# A minibinder on the helices and strand of a minor capsid protein

The surface covered here belongs to a minor capsid protein from Bacillaceae. It consists of a short strand, the loops at either end of it, and several helices bearing both hydrophobic and charged side chains. The 63-residue binder lays its own strand alongside the target's and meets the helices with two helices and an N-terminal loop.

Target sequence: MFRVKVDLGDIQGKVSKAVGFGQFALDEQVLKDSNFYIPKNEGTLEESGVIHSQPLRGKGEVVWNTPYARRLYYNPQYDFSKDKNPEARGLWFEHAKSQHLKEWLEVADDATKKGL

Starting binder: MAELLGLSEEEFEEAVRRYDAAYERAEREARERGEDDPDVVRMPTQIFLRFVRDILEERRRRA

Computed backbone of the complex, before any changes:
Amino acid sequence: MFRVKVDLGDIQGKVSKAVGFGQFALDEQVLKDSNFYIPKNEGTLEESGVIHSQPLRGKGEVVWNTPYARRLYYNPQYDFSKDKNPEARGLWFEHAKSQHLKEWLEVADDATKKGL
Amino acid sequence: MAELLGLSEEEFEEAVRRYDAAYERAEREARERGEDDPDVVRMPTQIFLRFVRDILEERRRRA
């Protein structure tokens, strides 16, 4: 039994942990960028994203949960108020992805590397 | 792991396409089961990194 075998086990554990840091960073950035485009009248929809996604950070899921969330998301033709957020729109995740996808992967990669 | 950012633009587009297809399938299946909650918008970000890793692995196998 060589010491290399023990070292390889430590390396795999460190890589697995580092990938977890990458997913944590990705989930946080996705929430933040999506909320940049989210309708923000009373802030309830945006806040639901923070409240429901916070315990899911690093688990690979971002969630908004409020009585009208799905209707607002899938009806981008609605006339969204721009009073609180000039970027307000439906499909806020999809739009954020179209604008920030490369940055999201960079954030995840940077966090993975720092976790090594 | 250091290969997360080694994607070409075509590979990025493929990862996005795979994500979109998986998302659309999951939404369709939820509607068919009556499980689509009108109050919830859920975006699975884990599968996005999974598709990126899959594409990088496929490229490695071709090299």

All structures and outcomes below are computed rather than measured, and real binding may differ. Each round applies mutations to the reference, meaning the best design up to that point.

## The binder's strand and its ends

Round 1 combines D39E and R42M, which are predicted to weaken binding greatly. In the reference, binder Asp39 lies against target Thr66 and Pro67, with a backbone hydrogen bond to Thr66, while binder Arg42 forms a salt bridge with target Glu61. The variant cannot be placed reliably on the target, so its contacts offer no explanation. The starting design remains the reference.

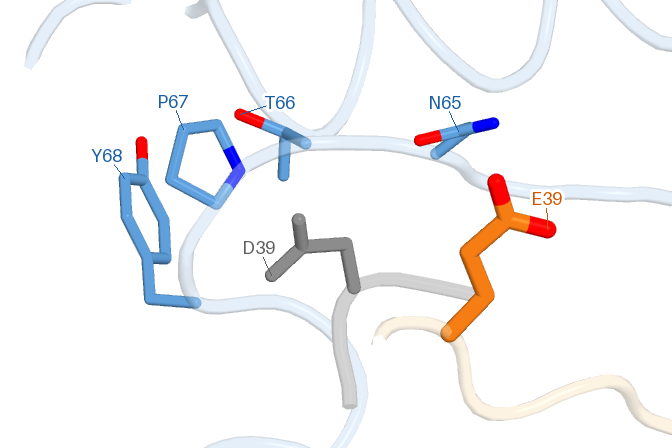
D39E, overlaid on the earlier pose near target Thr66 and Pro67, with the old side chain gray, the new one orange and target residues blue. Here and below, any dashes link polar atoms that lie close in one sampled model; the text counts only contacts that most of the models share.

In round 2, M43I with Q46G is predicted to strengthen binding greatly. Binder Ile43 keeps methionine's backbone bond to target Val62 and its contact with Phe93, but no longer reaches Tyr73. Binder Gly46 retains the backbone bond to target Gly60. Isoleucine favors strand geometry and glycine allows a close approach, so either may help the backbones meet. Both mutations enter the reference.

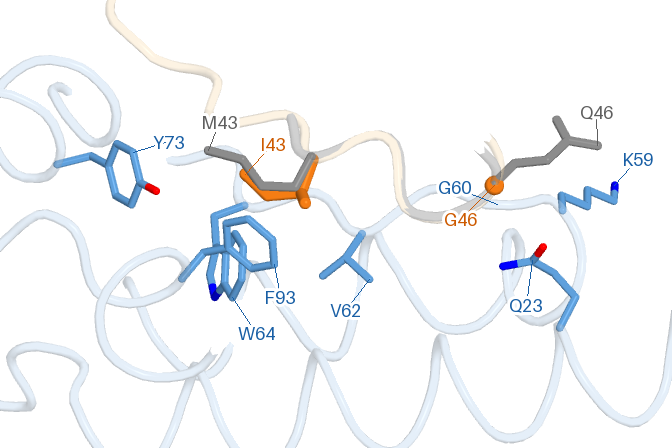
M43I and Q46G near target Gly60, Val62, Tyr73 and Phe93.

## The binder's helices and the approach to the strand

Round 3 introduces D36L and F48I, leaving predicted binding essentially unchanged. Binder Leu36 rests against target Arg70, as the aspartate did. At binder position 48, phenylalanine touches target Leu101 and Leu105, whereas isoleucine meets Leu26. One hydrophobic contact may simply compensate for another. Neither mutation is retained.

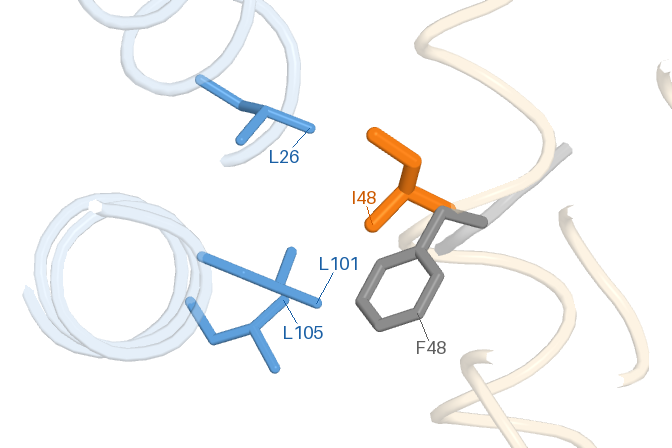
F48I among target Leu26, Leu101 and Leu105.

Y19F and L49D, in round 4, are predicted to weaken binding sharply. Binder Phe19 still meets target Phe93 but loses the tyrosine's contact with Lys97. Binder Leu49 nestles against target Gln23 and Leu26, while aspartate only grazes Gln23. A short, charged side chain on this partly hydrophobic surface is the likelier cause, and the reference stays.

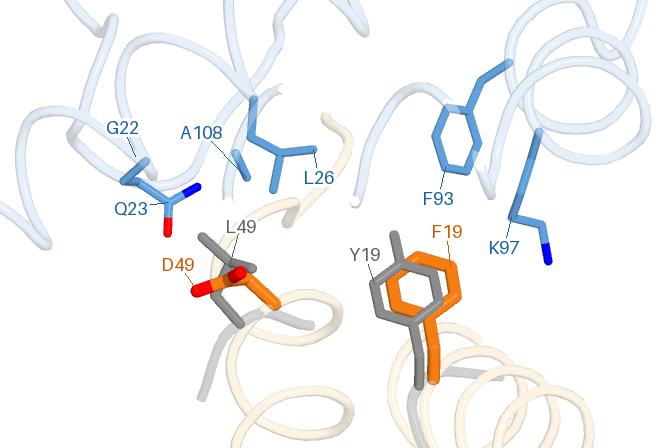
L49D and Y19F with target Gln23, Leu26, Phe93 and Lys97.

Round 5 pairs F12L with V41I and is predicted to strengthen binding. Binder Leu12 stays against target Leu101 and Lys102 but gives up Leu105. Binder Ile41 preserves the backbone bond to target Trp64 and contacts with Trp64, Arg70 and Tyr73, exchanging Ala69 for Tyr74. Its extra carbon may fill this aromatic pocket better, although the mutations are not tested separately. Both are carried forward.

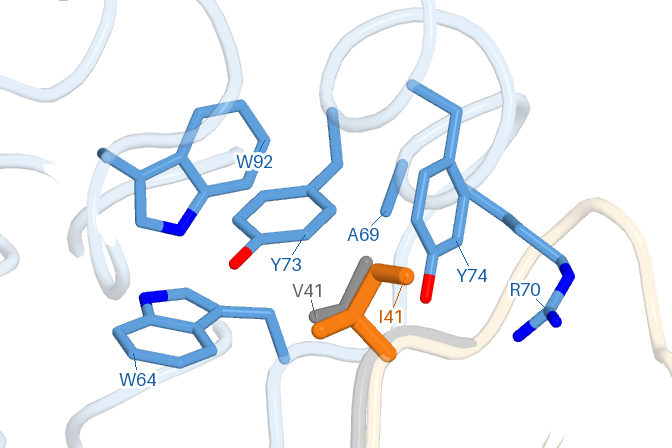
V41I surrounded by target Trp64, Ala69, Arg70, Tyr73 and Tyr74.

With V16T and D36E in round 6, predicted binding holds steady. Binder residue 16 only brushes target Lys97 and Leu101, before and after. Binder Glu36 adds a salt bridge to target Arg70, yet no benefit follows, perhaps because water competes effectively for both charges. The reference is kept.

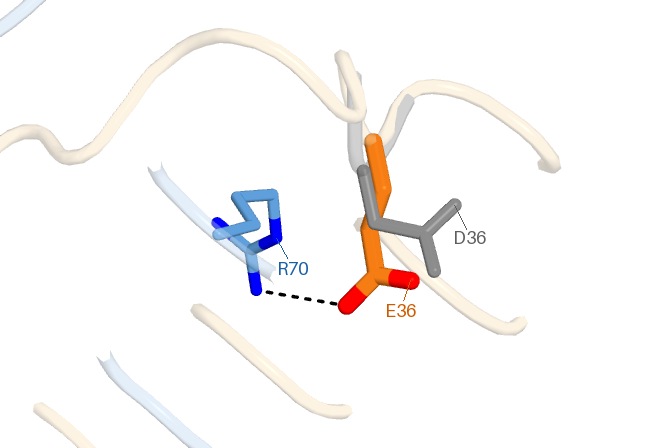
D36E beside target Arg70.

## The N-terminal loop and the second helix

Round 7 brings L5V, D36L and F48L, together predicted to strengthen binding. Binder residue 5 shifts its contact from target Asp109 to Glu106, and neighboring Leu4 gains a backbone hydrogen bond to Asp109. Binder Leu36 stays beside target Arg70. Binder Leu48 keeps target Leu101 and releases Leu105, which binder Val52 now touches. The smaller side chains at 5 and 48 may let the binder settle against this helix, but credit cannot be divided. All three join the reference.

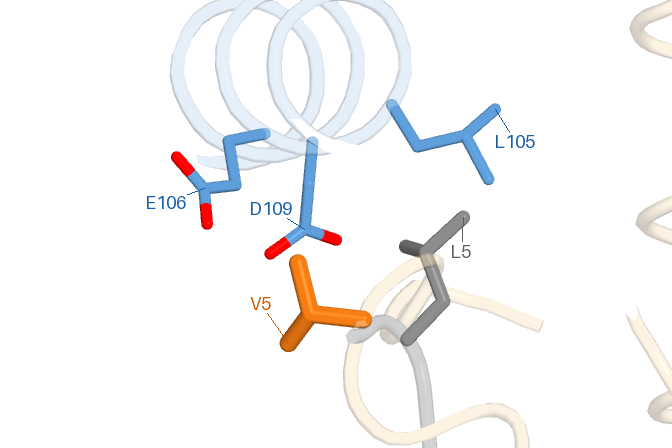
L5V near target Leu105, Glu106 and Asp109.

The mutations of round 8, D39N and V52L, are predicted to strengthen binding. Binder Asn39 reproduces the aspartate's contacts with target Thr66 and Pro67, including the backbone bond to Thr66, and its hydrogen bond to the Tyr68 backbone. Binder Leu52, like valine, touches target Leu105. The visible gains lie in the binder's N-terminal loop, where Leu4 reaches target Leu105 and Val5 makes a backbone bond to Asp109. The larger Leu52 may help seat that loop. Both mutations are adopted.

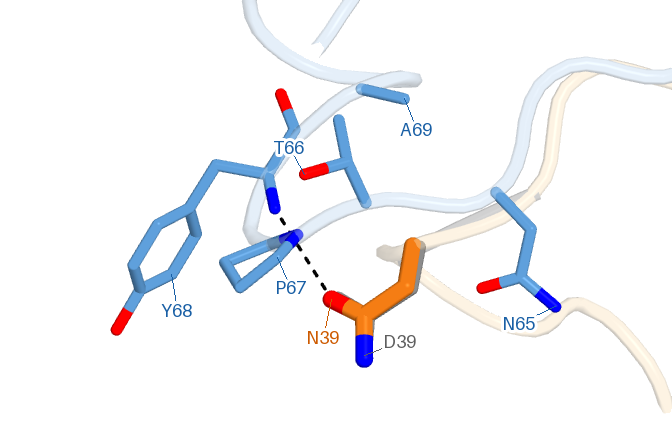
D39N alongside target Thr66, Pro67 and Tyr68.

For round 9, M1R and V5F are predicted to weaken binding. Binder Met1 lies against target Val15 and Thr112; arginine leaves them and places its positive charge near target Lys102. Binder Phe5 keeps target Leu105 and trades Glu106 for Ala108 and Asp109, while binder Glu3 loses its salt bridge to target Lys113. Charge repulsion and a loop rearranged around the bulky ring are both plausible costs. The reference stands.

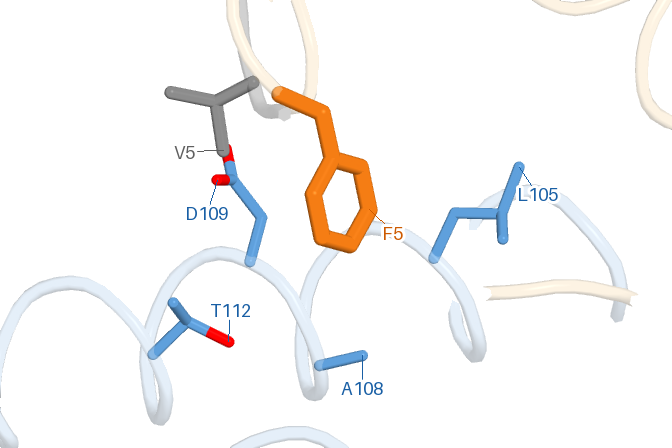
V5F near target Leu105, Ala108 and Asp109, with the old binder overlaid on the new pose.

Round 10 tests L4K and L49V, and binding is predicted to weaken markedly. Binder Leu4 touches target Leu105 and Asp109, with a backbone bond to the latter, but lysine finds no stable partner despite the acidic residues along that helix. Binder Val49 still meets target Gln23 and Leu26. The contacts point toward loss of the loop's hydrophobic anchor, though valine may also fill its site less well. Both are discarded.

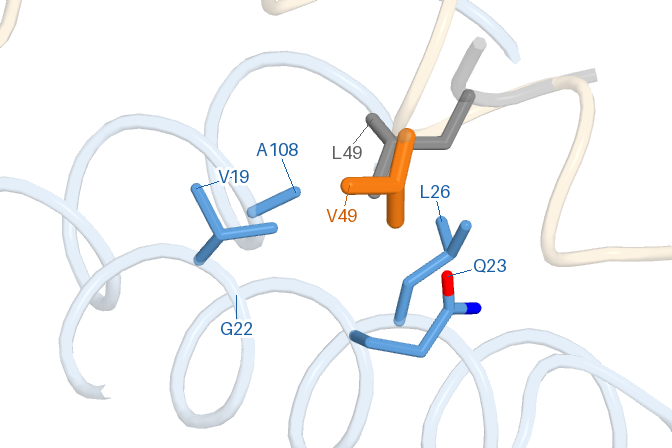
L49V facing target Gln23 and Leu26.

## The paired strands and their flanks

V40G, I43M and T45Q make up round 11 and are predicted to weaken binding severely. In the reference, binder Val40 touches target Asn65, and binder Ile43 touches target Phe93. Binder Thr45 hydrogen-bonds to target Asp27 and the backbone of Gly60 and Glu61. No dependable arrangement emerges for the variant. Glycine may loosen the strand, and glutamine may be too long for threonine's bonds, but these are conjectures. The reference is unchanged.

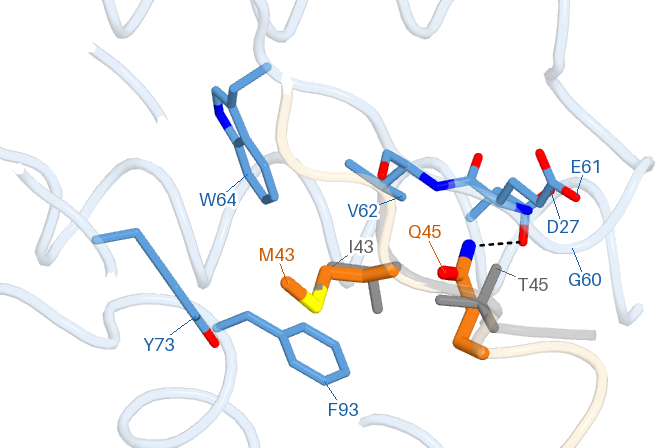
T45Q and I43M with target Asp27, Gly60, Glu61, Val62 and Phe93.

Round 12, with N39H and R53V, is predicted to weaken binding. Binder His39 remains against target Thr66 and Pro67 but lacks asparagine's hydrogen bond to the Tyr68 backbone. Binder Val53 loses both the arginine's contact with target Val19 and its hydrogen bond to Thr112. Either loss could account for the result, and neither mutation is kept.

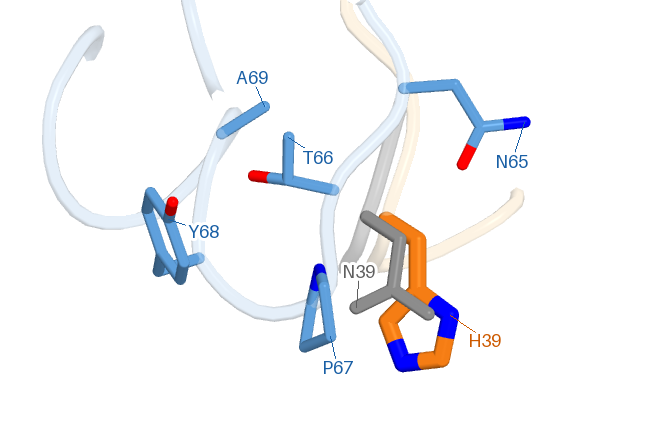
N39H next to target Thr66, Pro67 and Tyr68.

In round 13, I43M and L49A are predicted to weaken binding substantially. Binder Met43 holds the backbone bond to target Val62 and the Phe93 contact, and regains Tyr73, so an extra contact guarantees little. Binder Ala49 scarcely reaches target Gln23 and Leu26, probably leaving a gap where leucine sat. Reversing part of round 2 may contribute too. The reference stays in place.

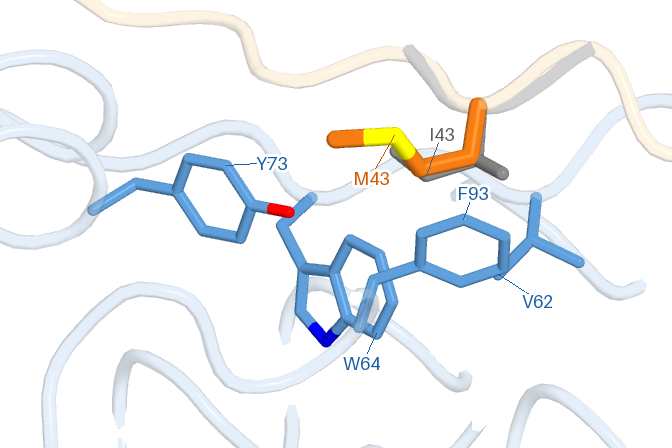
I43M among target Val62, Trp64, Tyr73 and Phe93.

The combination in round 14 is V16A, E27I and N39R, predicted to weaken binding greatly. Binder residue 16 remains peripheral. Binder Ile27 cannot replace the glutamate's salt bridge with target Arg70, and binder Arg39 loses the hydrogen bond to the target's Tyr68 backbone. Together with rounds 1 and 12, this suggests that position 39 suits the compact shape of aspartate or asparagine, although other mutations accompany every test. None is carried forward.

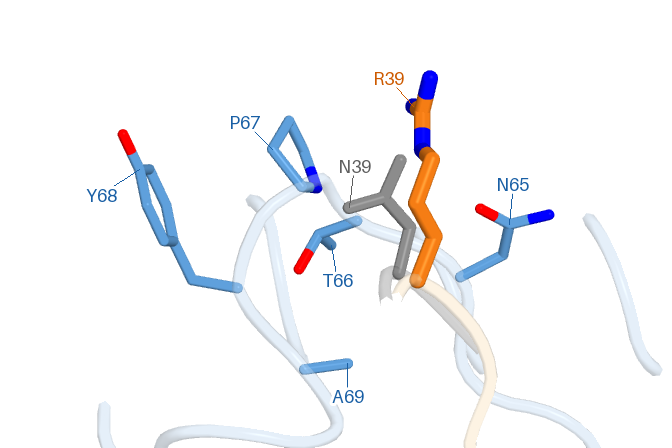
N39R by target Thr66, Pro67 and Tyr68.

## The N-terminal loop and neighboring sites

Round 15 makes V5K and L49S, which are predicted to weaken binding sharply. Binder Lys5 abandons valine's contacts with target Leu105, Glu106 and Asp109. Binder Ser49 only skims target Gln23 and Leu26, and the whole binder shifts. Replacing hydrophobic side chains with polar ones at both sites probably undermines its seating. The reference is retained.

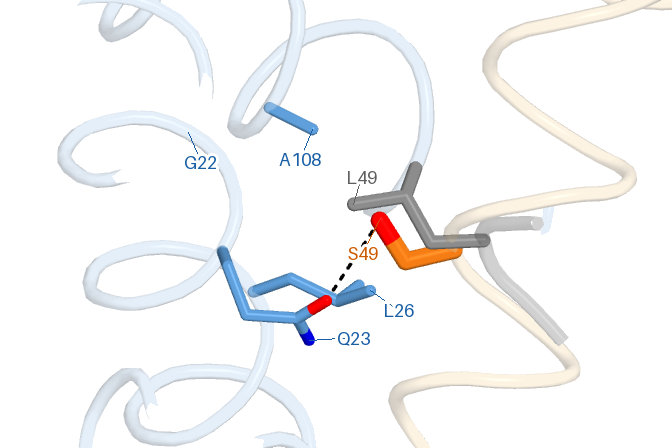
L49S opposite target Gln23 and Leu26.

After E3F and R42G in round 16, predicted binding is about the same. Binder Phe3 still touches target Asp109 and Lys113, shedding both a repulsion from the former and a salt bridge to the latter, which may offset each other. Binder Gly42 gives up the salt bridge to target Glu61. That bridge appears dispensable, which casts suspicion on D39E in round 1 without proving it responsible. The reference does not change.

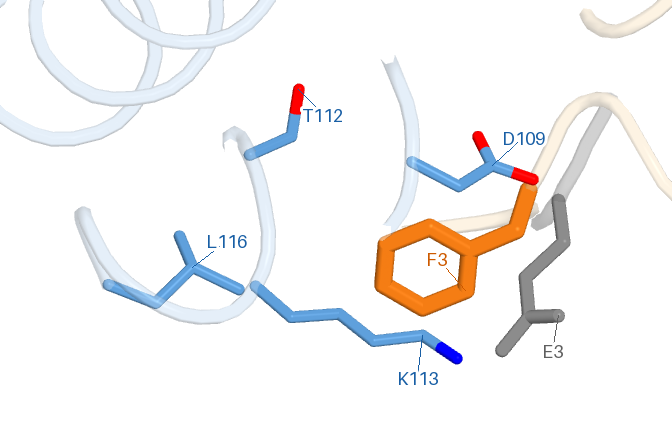
E3F near target Asp109, Thr112, Lys113 and Leu116.

Round 17 applies L4A, P44L and R59K, predicted to weaken binding considerably. Binder Ala4 loses leucine's hold on target Leu105 and Asp109, and binder Met1 and Glu3 also lose contacts. Binder residue 44 remains marginal, and residue 59 has no stable target partner in either form. As in round 10, the loop seems to depend on Leu4, although removing Pro44 could also alter the backbone. These mutations are dropped.

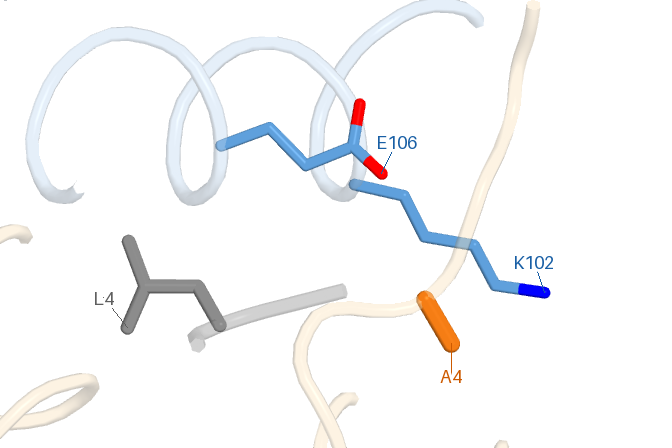
L4A with target Lys102 and Glu106, the old binder overlaid on the new pose.

## The interface as a whole

The best design is the one from round 8, carrying L5V, F12L, D36L, D39N, V41I, M43I, Q46G, F48L and V52L. It is predicted to bind far more strongly than the starting binder, and its interface is modelled with confidence.

Final binder: MAELVGLSEEELEEAVRRYDAAYERAEREARERGELDPNVIRIPTGILLRFLRDILEERRRRA

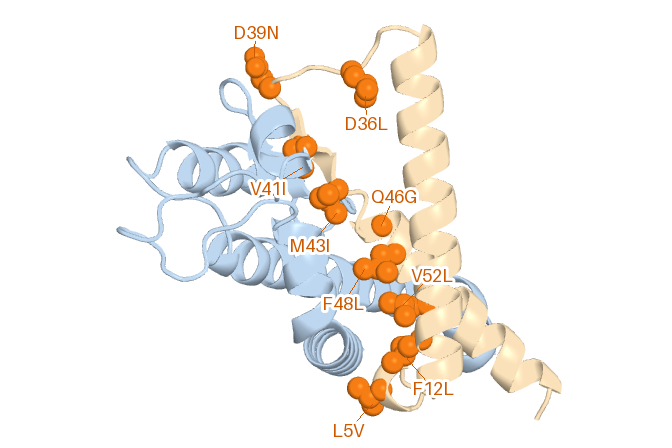
The final complex, with the target pale blue, the binder pale orange and side chains that differ from the start as orange spheres.

The predictions favor a binder strand paired with target Val62 and Trp64, with branched hydrophobic side chains at binder positions 41 and 43 facing the target's aromatic residues. At one end, compact, polar Asn39 reaches the target's Tyr68 backbone. At the other, Thr45 bonds to target Asp27, and Gly46 sits close to target Gly60.

Against the helices, they favor binder Leu49 on target Gln23 and Leu26, and medium-sized aliphatic residues at binder positions 4, 5, 12, 48 and 52 around target Trp104 and Leu105. Binder Met1, Glu27 and Arg53 are worth preserving, whereas positions 3, 36 and 42 appear more tolerant.

The changes to avoid are shrinking or adding polarity to binder Leu4 or Leu49, putting positive charge in the N-terminal loop, and enlarging residue 39. Because mutations come in groups, these preferences are inferences, best supported where the same pattern recurs with different partners.